The binder covered a largely hydrophobic surface of an OmpA/MotB family protein from Flavobacteriaceae, made up of the strands near the target's N-terminus and the neighboring helices, including the one at its C-terminus. The structures here were modeled, not measured, and every effect on binding is a prediction drawn from them.

Target sequence: MSNSEENLNMSIAETYVKINIDDNLLFKDSSYRVGSDADDILAKIAEVAKSEPSLEVMVEGHTDSRTMKKDSYIIDNWDLSARRSAAIVRRLQDKFGVSPDQLIVAGRSSYDPVAPNDTKENMAKNRRTQIVIMPNLDKFFALLGEEE

Starting minibinder, 93 residues: ERLLRVFDRDDRRDRRGRRGGGGSDRERERFERIVEALFRLVEALLNGEDGGKLSIELSEIIREFLEARLKENPDDDHVVEKLELSEEEKKKQ

In silico complex, binder last:
């Protein structure tokens, strides 16, 4: 009950819709390898993006505050968050057919936490990927110029 | 896997530079309708529901926005045309 029920939430702002996804739904272990369990939610995000070419989908990676081990091939939390975002973007493009023109990779390292990095439970909340879906005015007008 | 839905309106944290914005209060209200229709579509799909009617609604609201924008700001046609010409000139080089 408690561990799987808090893995996804949504919010709205003036210019975007944001989907917050716990990284344990998307990635295997502490890696940036996208797991097959992610495909159900990614297919739905892709369906939205493909239905409206003027939308952009930004994938924003977030980590907790723990540092990388010195012998890690991942340099730091900037690197990890960016690699996780890129892996999701690649899955959306390659498996689900989202146009690369609609996709944006972003990483925030540990510098935009949603909870203090003081307990294992709070750090788990910070290990998340945010999918930001945004209408783009410039694309609206470009598509209007292409009419028909 | 079950989805947790949380609705949280945050008017102060939007991303202005890339997403546009500005214009009259009427234009901002029309843009907000696009975002609300998008939210309903995403919510429905994440809940396993059919999004067909909501996708049509989103498309209609987007069309209304574009039509109103053009009537209130006819100079935008000139900007779009100039951008297209600039892209063509880049390809010649």
């Amino acid at each position: 009950m408690s561990n799987s029920e808090e893995n996804l939430n949504m919010s709205i702002a003036e210019t975007y819709v944001k989907i917050n996804i716990d990284d344990n739904l998307l990635f295997k272990d502490s890696s940036y390898r996208v797991g097959s369990d992610a495909d159900d939610i990614l297919a739905k995000i892709a369906e939205v993006a493909k239905s409206e070419p003027s939308l952009e989908v930004m994938v924003e990676g977030h980590t907790d505050s723990r540092t990388m081990k010195k012998d890690s091939y991942i340099i730091d939390n900037w690197d990890l968050s960016a690699r996780r975002s890129a892996a999701i973007v690649r899955r959306l493009q390659d498996k689900f057919g989202v146009s690369p023109d609609q996709l944006i990779v972003a990483g925030r390292s540990s510098y935009d936490p949603v909870a203090p990095n003081d307990t294992k439970e709070n750090m788990a909340k910070n290990r998340r990927t945010q999918i930001v879906i945004m209408p783009n005015l410039d694309k609206f007008f470009a598509l209007l110029g292409e009419e028909e | 896997e079950r989805l947790l839905r949380v609705f949280d309106r945050d008017d102060r944290r939007d991303r202005r530079g890339r997403r546009g914005g500005g214009g009259s209060d009427r234009e901002r209200e029309r843009f907000e309708r696009i975002v609300e229709a998008l939210f309903r579509l995403v919510e429905a799909l994440l809940n396993g529901e059919d999004g067909g009617k909501l996708s049509i609604e989103l498309s209609e609201i987007i069309r209304e926005f574009l039509e109103a924008r053009l009537k209130e700001n006819p100079d935008d046609d000139h900007v779009v045309e100039k951008l297209e010409l600039s892209e063509e000139e880049k390809k010649k080089q």

In the starting design, the binder's second helix lay across target Met10, Ile12, Val17 and Ile19, its third helix met target Leu137 and Phe140, and its N-terminal loop ran along a strand. Each trial made replacements in the parent, the best design up to that point, and was judged against it.

Trial 1 changed leucine 45 to alanine and lysine 82 to arginine, and was predicted to boost binding. Leu45, in the second helix, had rested on target Glu47, whereas the smaller alanine only grazed target Lys44 and Val48. In the fourth helix, Arg82 reached target Ala142, where the lysine had held no lasting contact. The binder shifted, bringing its Phe7 against target Ser11 and its Val42 against target Val17. A smaller residue at 45 may have let the helix settle differently, but neither replacement was tested alone. Both were carried forward.

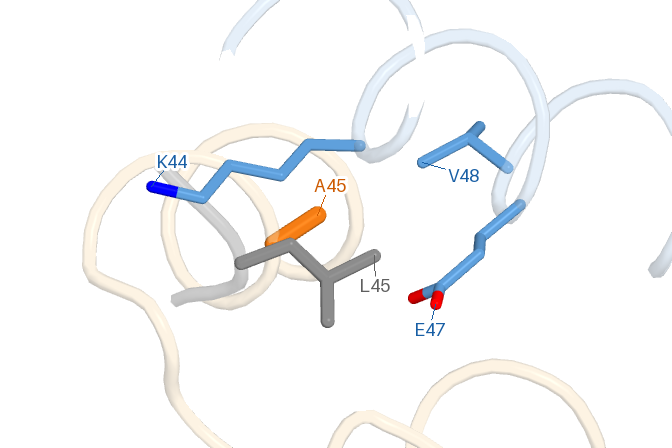
Leucine 45 to alanine beside target Lys44, Glu47 and Val48, with the old side chain gray, the new one orange and target residues blue, as in all close-ups. In every panel, a dashed line is a polar contact in that particular model; the text counts only contacts that most of the models share.

Trial 2, aspartate 14 to arginine, gave stronger predicted binding. The aspartate, in the binder's first helix, had sat close to target Glu14, another negative charge. Arginine formed no steady contact, so the benefit probably came from removing repulsion. In the adjusted pose, binder Arg9 met target Ile12 and Ala45 leaned on target Lys44. This design became the parent.

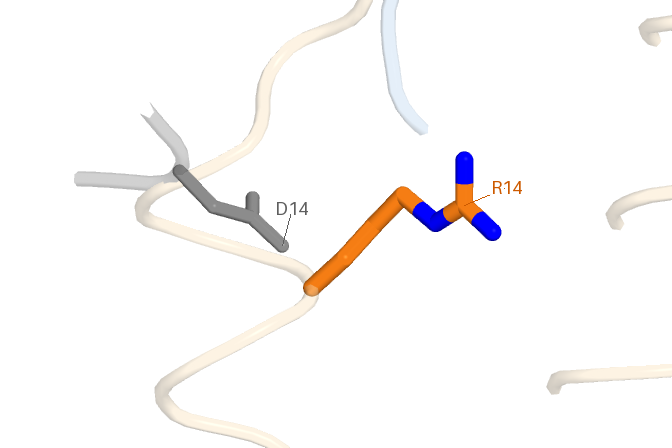
Aspartate 14 to arginine, with the old binder laid onto the new pose and no target residue near enough to draw.

In trial 3, serine 86 to methionine made the design far less likely to bind, by the model. The serine, in the fourth helix, had made no regular contact with the target. With methionine there, no reliable complex emerged, leaving no contacts to explain the loss. The parent stood.

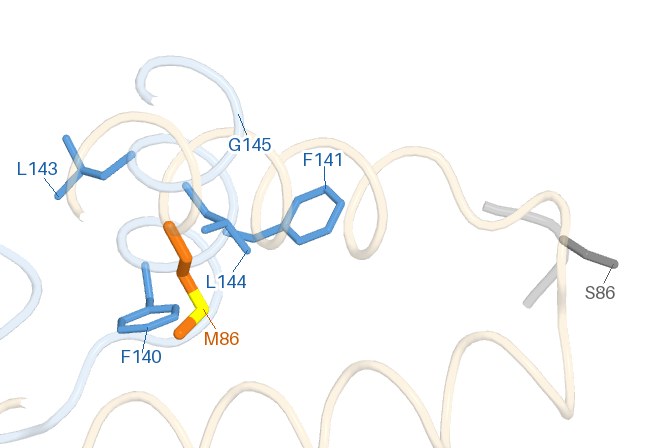
Serine 86 to methionine, laid onto the parent's pose near target Phe140, Phe141 and Leu144.

Trial 4 turned phenylalanine 39 to histidine, which was predicted to diminish binding sharply. From the second helix, Phe39 had covered target Met10, Ser11, Ile12 and Val17. Histidine kept all but Ser11, and the pose moved. Its smaller, more polar ring was probably a poor match for these nonpolar side chains, since burying its nitrogens is costly without hydrogen-bond partners. Phenylalanine was retained.

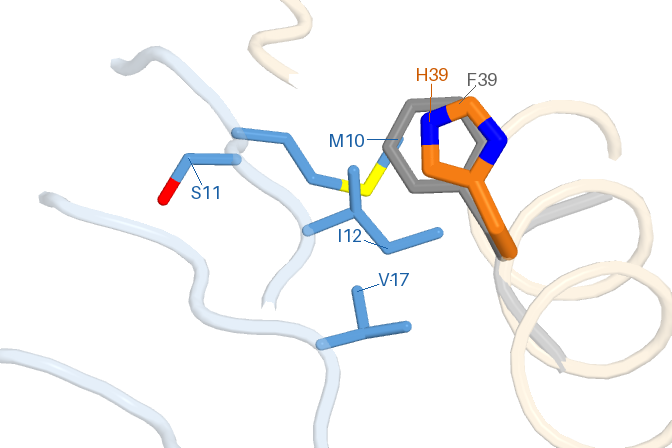
Phenylalanine 39 to histidine against target Met10, Ser11, Ile12 and Val17.

With leucine 4 to isoleucine, trial 5 left predicted binding about the same. This loop residue had brushed target Leu8 and Met10, and isoleucine brushed only Met10. Binder Phe7 and Arg9 also lost their contacts with target Asn9 and Ile12, apparently at little cost. The replacement was not adopted.

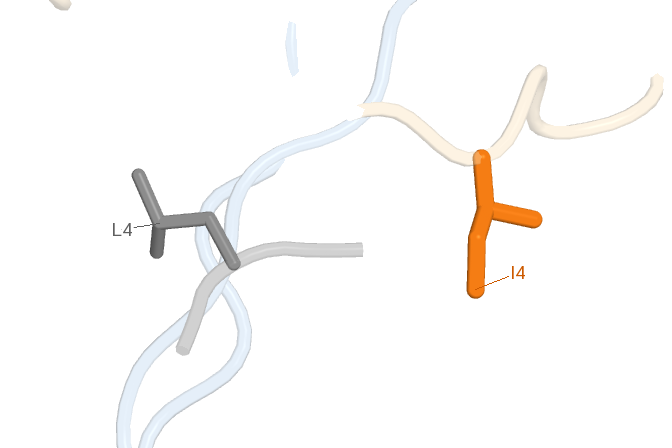
Leucine 4 to isoleucine, with the old binder laid onto the new pose and no target residue within drawing range.

Trial 6 combined serine 86 to methionine with glutamate 89 to arginine, and was expected to hurt binding badly. Neither original residue had engaged the target. Now Met86 lay on target Phe140 and Leu144, and Arg89 also met Leu144, but the binder moved and its Val35 left target Tyr16. Methionine had been damaging alone, so it was the likelier cause, perhaps by favoring fourth-helix contacts at the expense of the main interface. The pair was dropped.

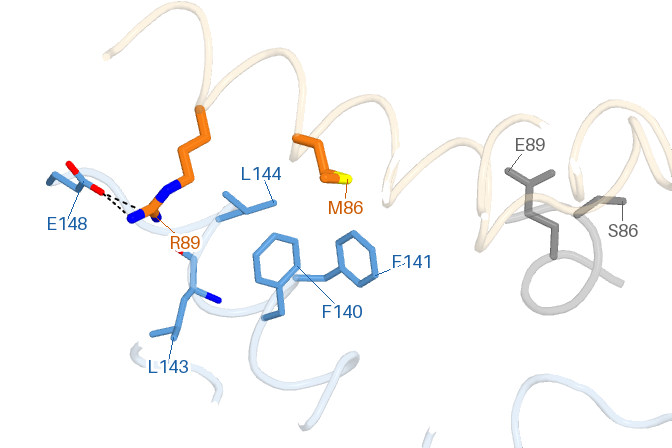
Serine 86 to methionine and glutamate 89 to arginine near target Phe140, Phe141 and Leu144, with the old binder laid onto the new pose.

Predicted binding was weaker in trial 7, which changed glutamate 43 to aspartate and leucine 66 to alanine. Position 43, in the second helix, touched target Met10 with either acid. Leu66, in the third helix, had pressed on target Phe140, while alanine sat by Phe141 and Leu144 in a shifted pose. Losing leucine's nonpolar bulk against that ring was a plausible cause, though the shorter acid may have contributed. Neither was kept.

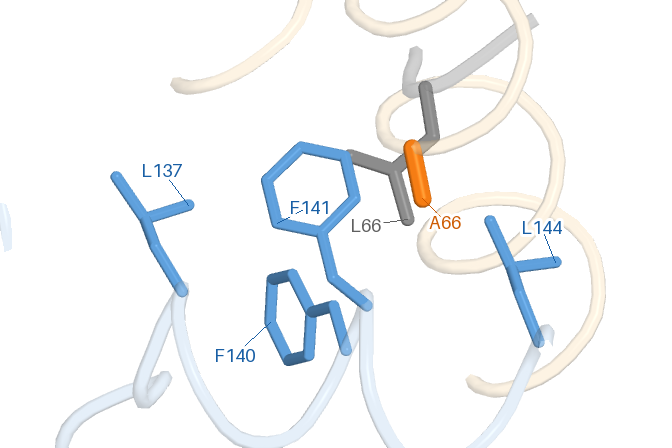
Leucine 66 to alanine among target Leu137, Phe140, Phe141 and Leu144.

Trial 8, isoleucine 34 to proline, was predicted to diminish binding greatly. Ile34 had fitted against target Pro135, which the new proline hardly reached, and the pose changed. Proline lacks the backbone hydrogen a helix needs for its hydrogen bonding, so it probably distorted the second helix as well as giving up packing. Isoleucine stayed.

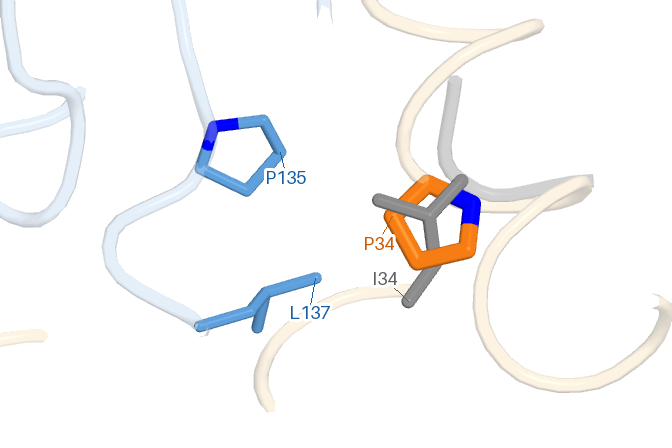
Isoleucine 34 to proline beside target Pro135 and Leu137.

Glutamate 89 to arginine, alone in trial 9, made no real difference to predicted binding. Neither side chain held a contact with the target. This strengthened the inference that methionine 86 had caused the loss in trial 6. The parent was unchanged.

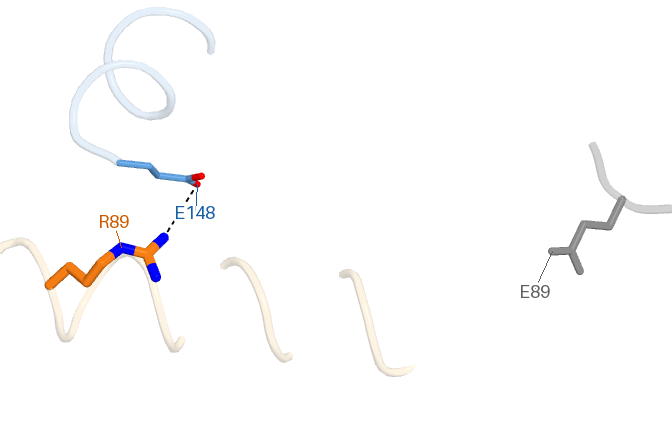
Glutamate 89 to arginine near target Glu148, with the old binder laid onto the new pose.

Trial 10 took leucine 46 to isoleucine and aspartate 77 to glutamate, and predicted binding was much weaker. Leu46, in the second helix, had nestled against target Met10 and Ile19. Isoleucine kept Ile19 and a backbone hydrogen bond to target Lys44, but traded Met10 for Ile41 as the binder moved. Position 77, in the fourth helix, stayed off the target. Suspicion therefore fell on isoleucine's branching near the backbone, although it was not tested separately. Both were discarded.

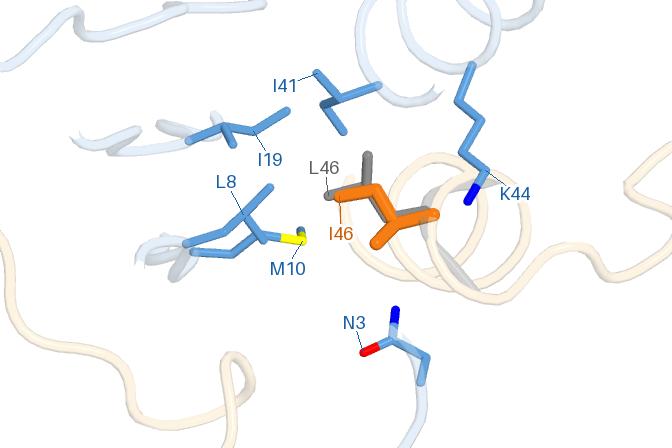
Leucine 46 to isoleucine among target Met10, Ile19, Ile41 and Lys44.

In trial 11, alanine 45 to valine and leucine 58 to phenylalanine were expected to hurt binding considerably. Valine added target Glu47 and Val48 to alanine's contact with Lys44, while Phe58, in the third helix, met target Glu52 and Leu55 as leucine had. The pose shifted and the binder's loop formed new backbone hydrogen bonds with target Lys18 and Asn20, but Val35 lost target Ile12. Extra bulk at either position may have pushed the helices out of place. The parent remained.

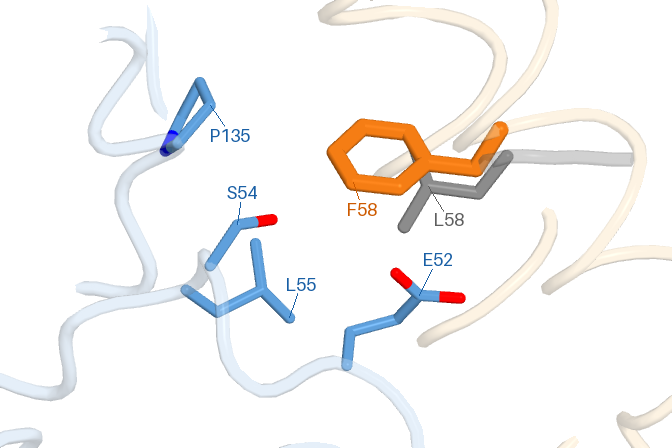
Leucine 58 to phenylalanine beside target Glu52, Ser54, Leu55 and Pro135.

Trial 12 paired serine 55 to isoleucine with leucine 66 to alanine, leaving the design much less likely to bind, by the model. In the third helix, Ser55 had skimmed target Ser51 and Leu66 had rested on target Phe140. The variant could not be placed on the target with confidence. The loss exceeded that of trial 7, which shared Ala66, hinting that isoleucine added a cost of its own. Neither went forward.

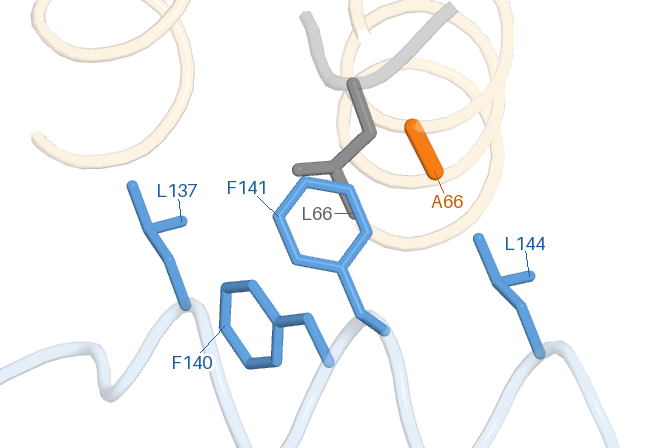
Leucine 66 to alanine near target Leu137, Phe140, Phe141 and Leu144.

Phenylalanine 7 to leucine and glutamate 43 to glutamine, in trial 13, were predicted to diminish binding. Phe7 had lain along target Asn9, Met10 and Ser11, but leucine found no stable contact and the pose shifted. Gln43 still touched Met10. The flat ring may have tethered the loop to the strand, though the lost charge at 43 could also have mattered. The pair was set aside.

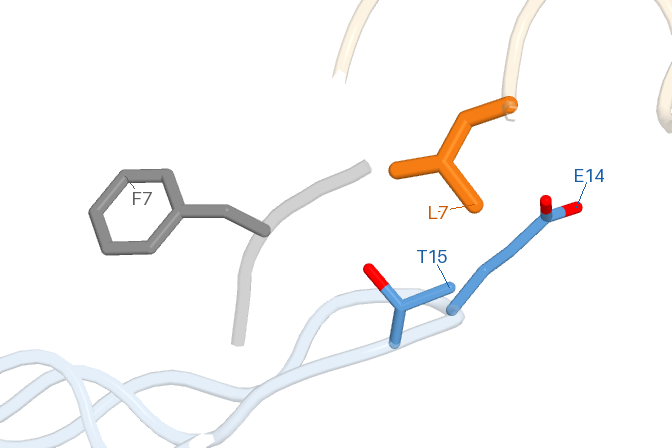
Phenylalanine 7 to leucine near target Glu14 and Thr15, with the old binder laid onto the new pose.

Trial 14 changed valine 35 to tyrosine and serine 55 to tyrosine, with far weaker predicted binding. Val35, in the second helix, had tucked against target Ile12, Thr15 and Tyr16, whereas Ser55 had only skimmed Ser51. No dependable pose was found. A large ring may not have fitted the valine's space, but both designs that enlarged position 55 lost their pose, so either tyrosine could have been responsible. The parent was kept.

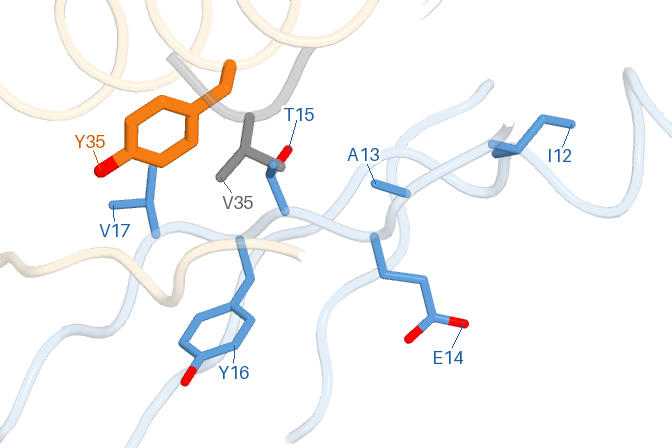
Valine 35 to tyrosine beside target Ile12, Thr15, Tyr16 and Val17.

Trial 15, valine 6 to glycine with phenylalanine 7 to tyrosine, was expected to hurt binding. Val6 had lightly touched target Met10, and Phe7 had covered Asn9 through Ser11. In the altered pose, neither new residue stayed on the target. Glycine's flexibility or tyrosine's added hydroxyl could have loosened the loop, and an aromatic ring at 7 did not by itself secure it. Neither was adopted.

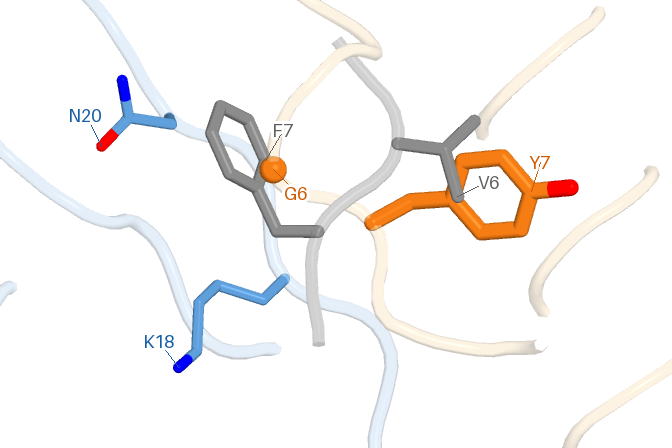
Valine 6 to glycine and phenylalanine 7 to tyrosine near target Lys18 and Asn20, with the old binder laid onto the new pose.

Lysine 90 to arginine, in trial 16, left predicted binding essentially unchanged. The swap preserved a positive charge in the fourth helix, and neither residue engaged the target. It was not carried forward.

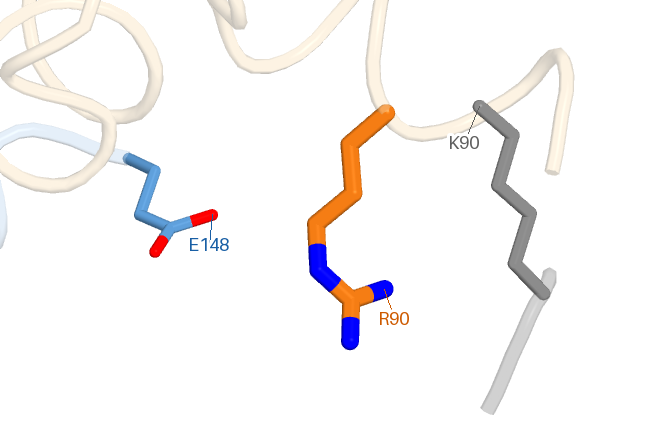
Lysine 90 to arginine near target Glu148, with the old binder laid onto the new pose.

The best design overall came from trial 2 and carried leucine 45 to alanine, lysine 82 to arginine and aspartate 14 to arginine. Its predicted binding was far stronger than the starting design's, and its interface was modeled with confidence.

Final sequence: ERLLRVFDRDDRRRRRGRRGGGGSDRERERFERIVEALFRLVEAALNGEDGGKLSIELSEIIREFLEARLKENPDDDHVVERLELSEEEKKKQ

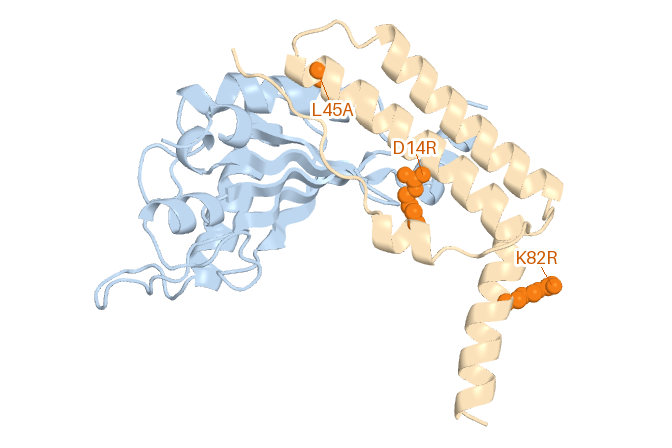
The whole final complex, with the target pale blue, the binder pale orange and side chains that differ from the start as orange spheres.

Against this target, the predictions favored an unbroken second helix with a closely fitted nonpolar face. Binder Phe39 covered target Met10, Ile12 and Val17, and Ile34 met target Pro135, with the pose-defining row completed by Val35, Leu46 and the unvaried Phe31, Leu38, Leu41 and Val42. On less direct evidence from paired replacements, they also favored valine at binder position 35, leucine at 46, 58 and 66, small residues at 45 and 55, and phenylalanine at 7 along the target's strand. They disfavored a negative charge at binder position 14 near target Glu14, histidine at 39, proline at 34 and methionine at 86. Peripheral positions 4, 89 and 90 tolerated the swaps tried, while new contacts gained by displacing the main helix brought no predicted benefit in trials 6 and 11.